Varying an antibody Fv against a DUF2188 protein

How does an antibody hold a small protein whose surface mixes lysines, arginines and acids with polar loops and a few hydrophobic side chains? Every charge it covers gives up water and needs a partner in return. That was the problem posed by this target, a DUF2188 domain-containing protein from Mycoplasmatota. All structures and effects described here came from computation, and none was measured in an experiment.

The target sequence was: MSALDKKNEKKVTVWHVTPKGDVWQVKGSGALRATKIFNTQKEAIDYANELSKRNSGSVLIHRTTGEVRASINNKNKAKAK

The starting Fv, numbered sequentially along each chain, was: VH: EVQLVQSGAEVKKPGSSVKVSCKASGGSIDDYEFSWVRQAPGQGLEWMGGIFPVLDTTNYAQKFQGRVTITADESTSTAYMELSSLRSEDTAVYYCARQRRPSDPRYIWGQGTLVTVSS VL: NFMLTQPHSVSESPGKTVTISCTRSSGRFDSQSVYWYQQRPGSAPTTVIYRYDERPSGVPDRFSGSIDSSSNSASLTISGLKTEDEADYYCQSYDDSLPVDVFGGGTKLTVL

Folding the sequences together gives this model.
Amino acid sequence: MSALDKKNEKKVTVWHVTPKGDVWQVKGSGALRATKIFNTQKEAIDYANELSKRNSGSVLIHRTTGEVRASINNKNKAKAK
Amino acid sequence: EVQLVQSGAEVKKPGSSVKVSCKASGGSIDDYEFSWVRQAPGQGLEWMGGIFPVLDTTNYAQKFQGRVTITADESTSTAYMELSSLRSEDTAVYYCARQRRPSDPRYIWGQGTLVTVSS
Amino acid sequence: NFMLTQPHSVSESPGKTVTISCTRSSGRFDSQSVYWYQQRPGSAPTTVIYRYDERPSGVPDRFSGSIDSSSNSASLTISGLKTEDEADYYCQSYDDSLPVDVFGGGTKLTVL
Repeated sequence: MSALDKKNEKKVTVWHVTPKGDVWQVKGSGALRATKIFNTQKEAIDYANELSKRNSGSVLIHRTTGEVRASINNKNKAKAK
Repeated sequence: EVQLVQSGAEVKKPGSSVKVSCKASGGSIDDYEFSWVRQAPGQGLEWMGGIFPVLDTTNYAQKFQGRVTITADESTSTAYMELSSLRSEDTAVYYCARQRRPSDPRYIWGQGTLVTVSS
Repeated sequence: NFMLTQPHSVSESPGKTVTISCTRSSGRFDSQSVYWYQQRPGSAPTTVIYRYDERPSGVPDRFSGSIDSSSNSASLTISGLKTEDEADYYCQSYDDSLPVDVFGGGTKLTVL
């Protein structure tokens, strides 16, 4: 895939499920503010997954130390309208 | 404060299976990734695999692929590790480990479960 | 897969400083995924470092960690050595491409 093709690619929404203190935030890649905050990691993951399905995107799920541990890829699932 | 309490020691014959449990208890209950690590007598720590319970996603070290099954029960905050076709080389202490909440994200470790495989 | 290589043993006198290395055979460390564990005989491991240089509450500040990208190694440094520091020490890291966790072989620290 060329650099131009990557530049023209439909904006893929990547959502991060990250710890913030003892709560969990769902945040779009590059966003300054969290989209939503949850008391549990499970709630945050469920919410981010629904967002990524609607947007043909993906979710990056972080350990409590902050490194990415798991991902959900929905890039091809919503394209078949 | 979260503690990991594992099932008791087991003595097994070659060719059988063992299932070890690891229950998270105390304080707030967080269902984060559980990992299983074993240590043969006089040896180092060896990662076997882990489970991310929210996604029911498992990942196994290649050495154990096909012999190990890791499961979790989110309702009881308990992880399980089952190792089949046991051999004498599987004699080890089996540990579970889990990360704590983000404000203190150390790994906490269970007390270990000695599994002895002897004929 | 990559390997994490540690010296088999190190020794030093009380009050002195020791550094335990952990060299990654291929690929680069992700600094967020570097951990150090202390294990005393007959006990489960305990975490002394996470995120390569951060200490859990209750771990003395004489324990510190670092990464050196030129040698592709992580280090655990223990200053002001005490006899209670005598233990086995393990590094651990994560390979996001496989995704597996890897432990170093362990280092026996003797405090003479």

The starting design could not be placed on the target with confidence, so it offered no reliable contacts. Each variant was made from the best design so far and compared with it.

The first mutation, VH P102->M in CDR-H3, was predicted to diminish binding. It traded a ring that restrains the backbone for a long, flexible side chain. Neither design had a trustworthy placement, so contacts could not explain the loss.

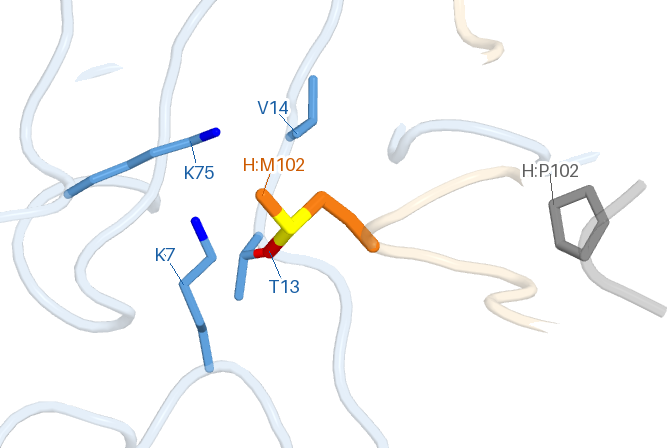
VH P102->M is shown with target K7, T13, V14 and K75, with the old side chain in gray, the new one in orange and target residues in blue. The close-ups each come from a single predicted structure, whose polar contacts are dashed; a bond that most other predictions lack is treated as absent in the text.

With VL Y50->S, computed binding went down. This framework position lost its aromatic ring and kept only a small hydroxyl side chain, and the binding geometry remained uncertain.

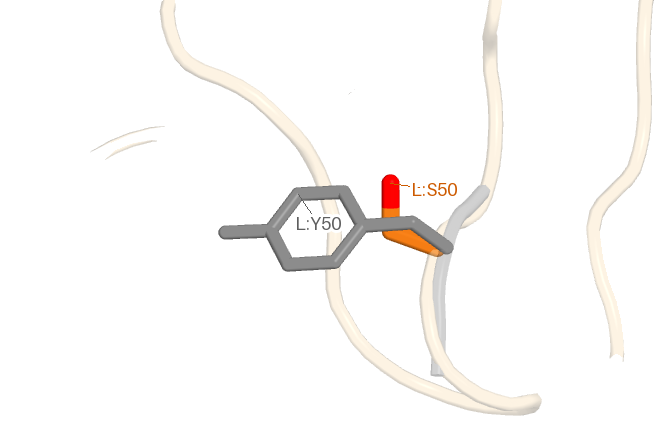
VL Y50->S is shown with no target residue close enough to draw.

The pair VH E33->W and VL Y94->Q was disfavored by the calculation. An acid in CDR-H1 became a bulky indole, while an aromatic residue in CDR-L3 became an amide. Because they came together, neither could be blamed alone.

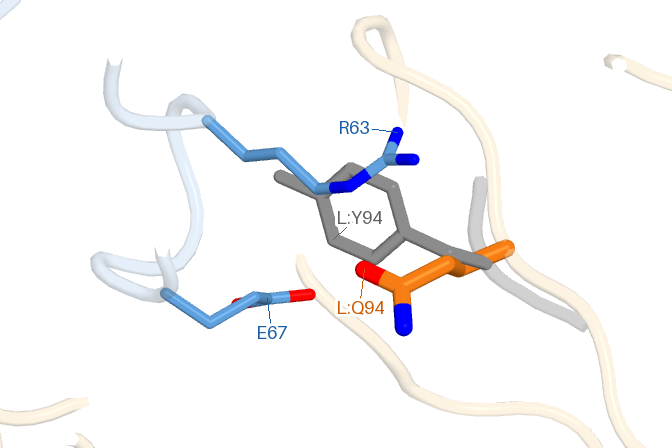
VL Y94->Q is shown with target R63 and E67.

Another pair, VH R100->G and VH P102->K, was expected to hurt. It moved a positive charge along CDR-H3, added a glycine and removed a proline. That may have loosened the loop, although there was no dependable complex in which to check.

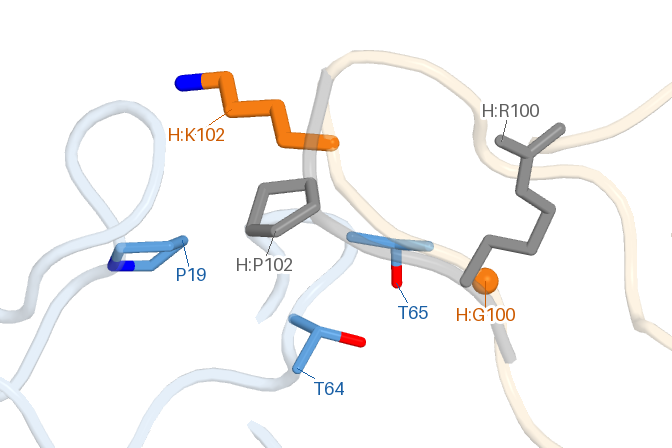
VH R100->G and VH P102->K appear with target P19, T64 and T65.

VH P102->L lowered computed binding. Leucine kept the position hydrophobic but was bulkier and lacked proline's ring, which suggested that hydrophobicity alone was not enough. Its contacts could not be assigned.

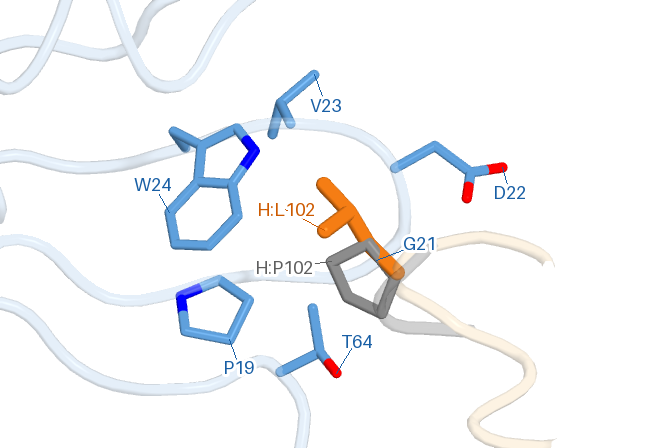
VH P102->L is shown among target P19, G21, D22, V23, W24 and T64.

The calculation disfavored VL Y50->Q, which left the docking unsettled. Glutamine reaches farther than serine, yet both polar replacements fell short of tyrosine, perhaps because the framework benefited from the ring.

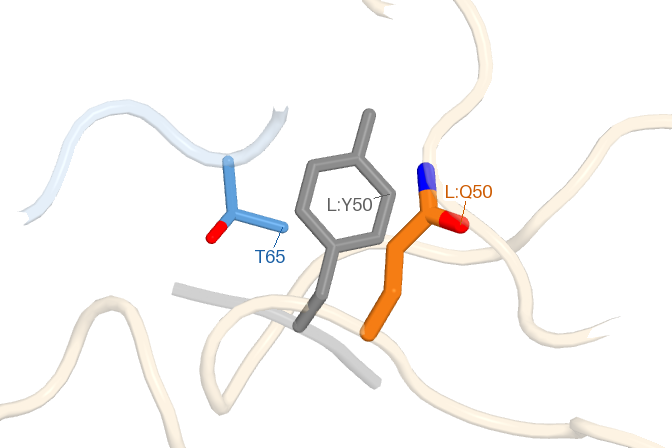
VL Y50->Q appears beside target T65.

VH Q99->Y was predicted to diminish binding. A flexible amide at the start of CDR-H3 gave way to a large, flat ring, and no credible interface emerged to show why that mattered.

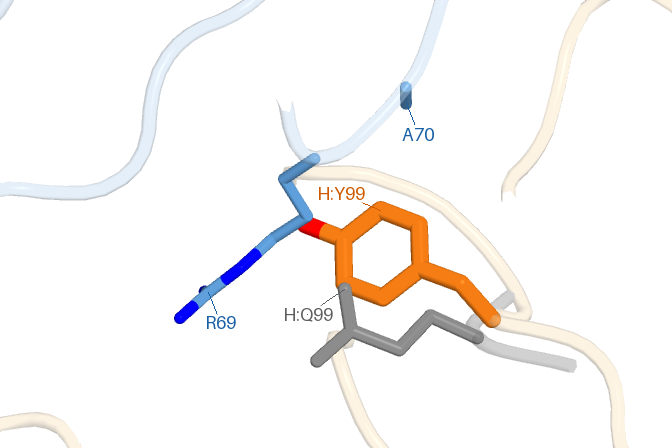
VH Q99->Y is shown with target R69 and A70.

In CDR-L2, VL R51->Y was expected to hurt. Tyrosine can still form hydrogen bonds, but it lacks arginine's charge and flexibility. The model was too uncertain to separate those effects.

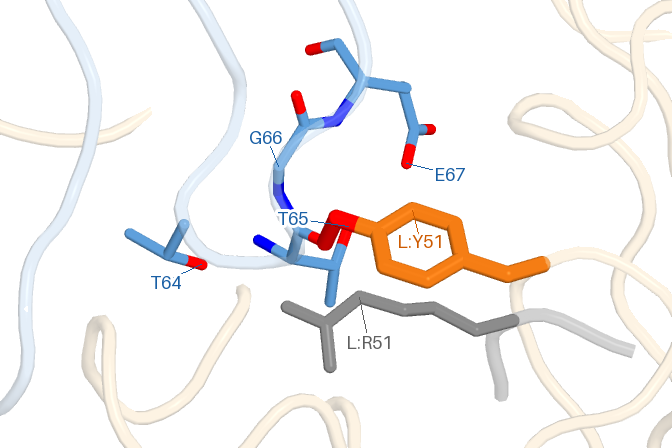
VL R51->Y appears with target T64, T65, G66 and E67.

The opposite exchange in CDR-H1, VH Y32->R, sent computed binding down. Extra positive charge might suit a lysine-rich target poorly, but no reliable contact supported that reading.

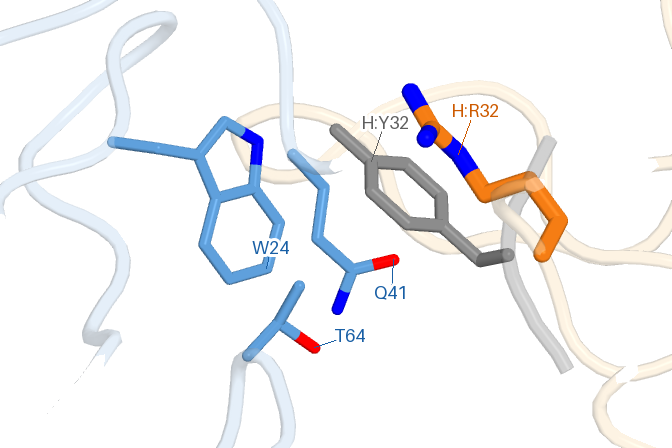
VH Y32->R is shown with target W24, Q41 and T64.

VH Q99->D was disfavored, again without a settled complex. Aspartate is shorter than glutamine, is charged and lacks its hydrogen-bond donor. Since tyrosine had also lost, the position seemed to prefer a neutral amide of intermediate size.

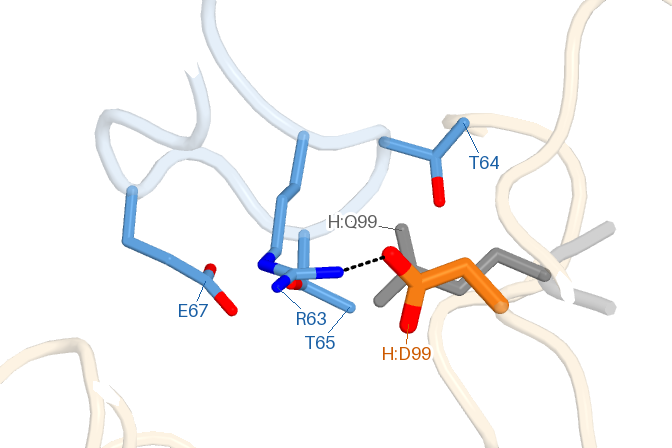
VH Q99->D appears with target R63, T64, T65 and E67.

Together, VH E33->A and VH R100->E were predicted to diminish binding. One removed an acid from CDR-H1 and the other reversed a charge in CDR-H3. Their separate effects were unknown, as were their partners on the target.

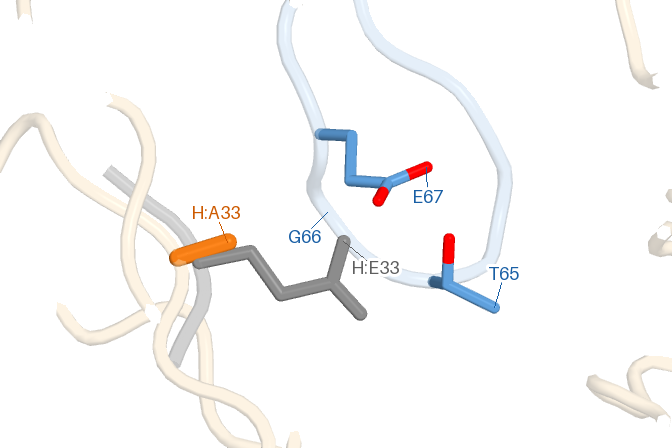
VH E33->A is shown with target T65, G66 and E67.

Computed binding fell with VL R51->W, and the placement stayed doubtful. Both aromatic replacements had now ranked below arginine, possibly for want of its charge or flexible reach. The starting sequence remained the best design so far.

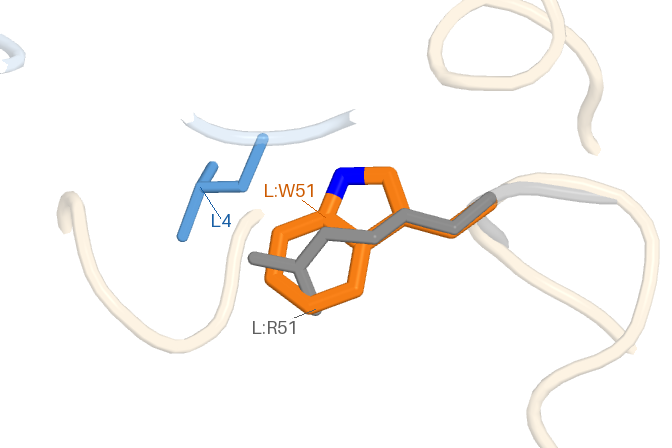
VL R51->W appears beside target L4.

VL Q32->N in CDR-L1 was predicted to boost binding, and it was carried forward. The mutation kept the amide and shortened the side chain by one methylene. The Fv could now be placed with confidence, with VL N32 resting against E67 in a target loop. The amide may have sat more comfortably there, but without a reliable earlier structure, this contact could not explain why the whole complex settled.

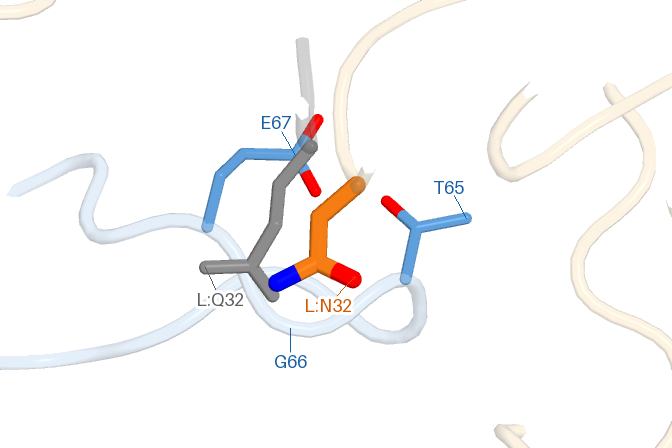
VL Q32->N is shown with target T65, G66 and E67.

On that new background, VH P102->F was expected to hurt greatly, and it was dropped. The proline had nestled against target P19, G21, D22, W24 and T64, whereas with phenylalanine the Fv no longer had a dependable placement. A compact ring probably fitted against the target's proline and tryptophan while holding CDR-H3 in shape. That inference also agreed with the earlier losses for methionine, leucine and, as part of a pair, lysine, all of which are larger and leave the backbone freer.

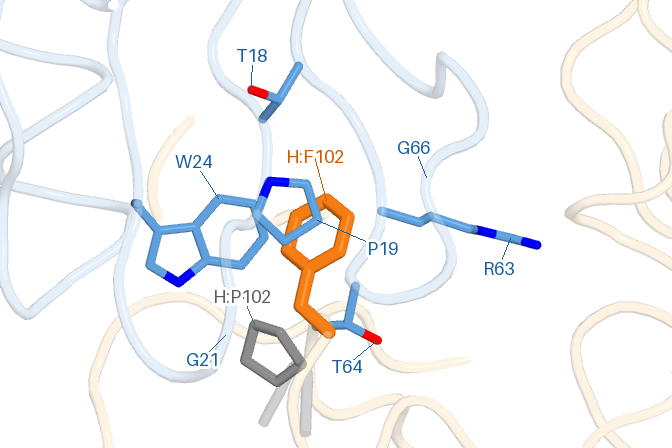
VH P102->F appears among target T18, P19, G21, W24, R63, T64 and G66.

With VL D96->S in CDR-L3, computed binding went up, and this variant became the best design so far. The aspartate had made no consistent contact with the target, and the serine only grazed target V68. Elsewhere, VL Y94 came to lie against target R63, while VL Y35 lost its hydrogen bonds to target T65 and E67, and VL Y50 lost its contact with target T65. Removing an unpaired acid near a loop carrying target E67 may have eased repulsion. The mixed gains and losses in contacts did not account for the result by themselves.

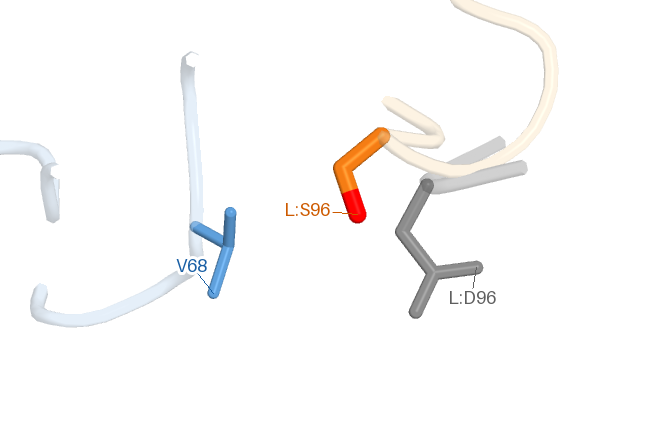
VL D96->S is shown beside target V68.

The combination of VH F52->L and VL N32->K was predicted to boost binding by a large margin, and both mutations were kept. In CDR-H2, phenylalanine had lain against target I45, I61 and A70, whereas the smaller leucine met target R69. In CDR-L1, lysine kept the contact with target E67 and extended to target G66. New hydrogen bonds also appeared, from the VH T57 backbone and from VH N59 to target R69, and from VL Y94 to the backbone of target V68.

Leucine may have let CDR-H2 settle around the arginine, whose hydrocarbon stem accepts packing while its tip donates hydrogen bonds. Lysine brought a complementary charge near target E67, although no salt bridge was seen. Its length also cautioned against assuming that VL position 32 simply needed a short side chain. Neither mutation was tried alone, so the credit belonged to the pair.

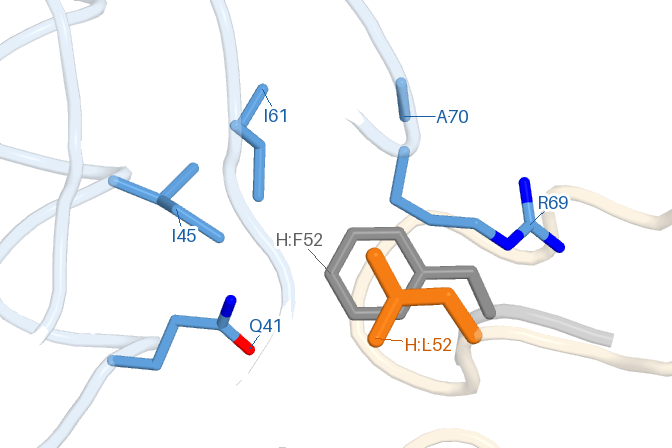
VH F52->L appears with target Q41, I45, I61, R69 and A70.

That variant was the best overall, differing from the start by VH F52->L, VL Q32->K and VL D96->S. The calculation strongly favored it over the starting design, although confidence in its modelled interface was only moderate.

Its sequence was: VH: EVQLVQSGAEVKKPGSSVKVSCKASGGSIDDYEFSWVRQAPGQGLEWMGGILPVLDTTNYAQKFQGRVTITADESTSTAYMELSSLRSEDTAVYYCARQRRPSDPRYIWGQGTLVTVSS VL: NFMLTQPHSVSESPGKTVTISCTRSSGRFDSKSVYWYQQRPGSAPTTVIYRYDERPSGVPDRFSGSIDSSSNSASLTISGLKTEDEADYYCQSYDSSLPVDVFGGGTKLTVL

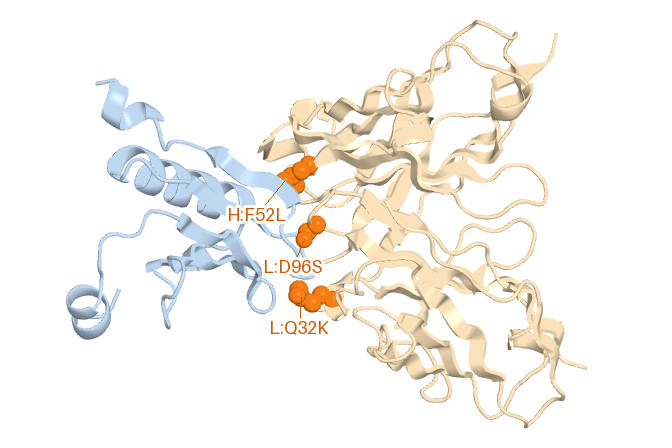
The whole final complex is shown with the target in pale blue, the binder in pale orange and the side chains that differ from the start as orange spheres.

What, then, did this target want from a binder? The predictions favored a polar network around the stretch from target R63 to R69. Acids met its arginines, with VH E33 forming salt bridges to both and VL D101 to target R63. VH Y107 hydrogen-bonded to target R63, and VH T57 and N59 to target R69. The amide of VH Q99 bonded to target T64 and T65, VL R51 to the backbone of target T64, and VL S33 to target E67, while VL Y94 supplied both packing and a hydrogen bond.

Beside that network, the favored design placed compact VH P102 against target P19 and W24, and paired basic VH R101 with target D22. Aliphatic VH V54 and L55 covered target I45, I61 and I72, while VH D31 bonded to the backbone of target Q41 and K42.

The predictions favored leucine at VH 52 together with lysine at VL 32, and a small, neutral serine over an acid at VL 96. They argued against larger side chains in place of VH P102, aromatics in place of VL R51, tyrosine or aspartate in place of VH Q99, and the polar or charged replacements tried for VL Y50 and VH Y32. Changes to VH E33, VH R100 and VL Y94 were disfavored only as parts of pairs, so the case for keeping each of those was less direct.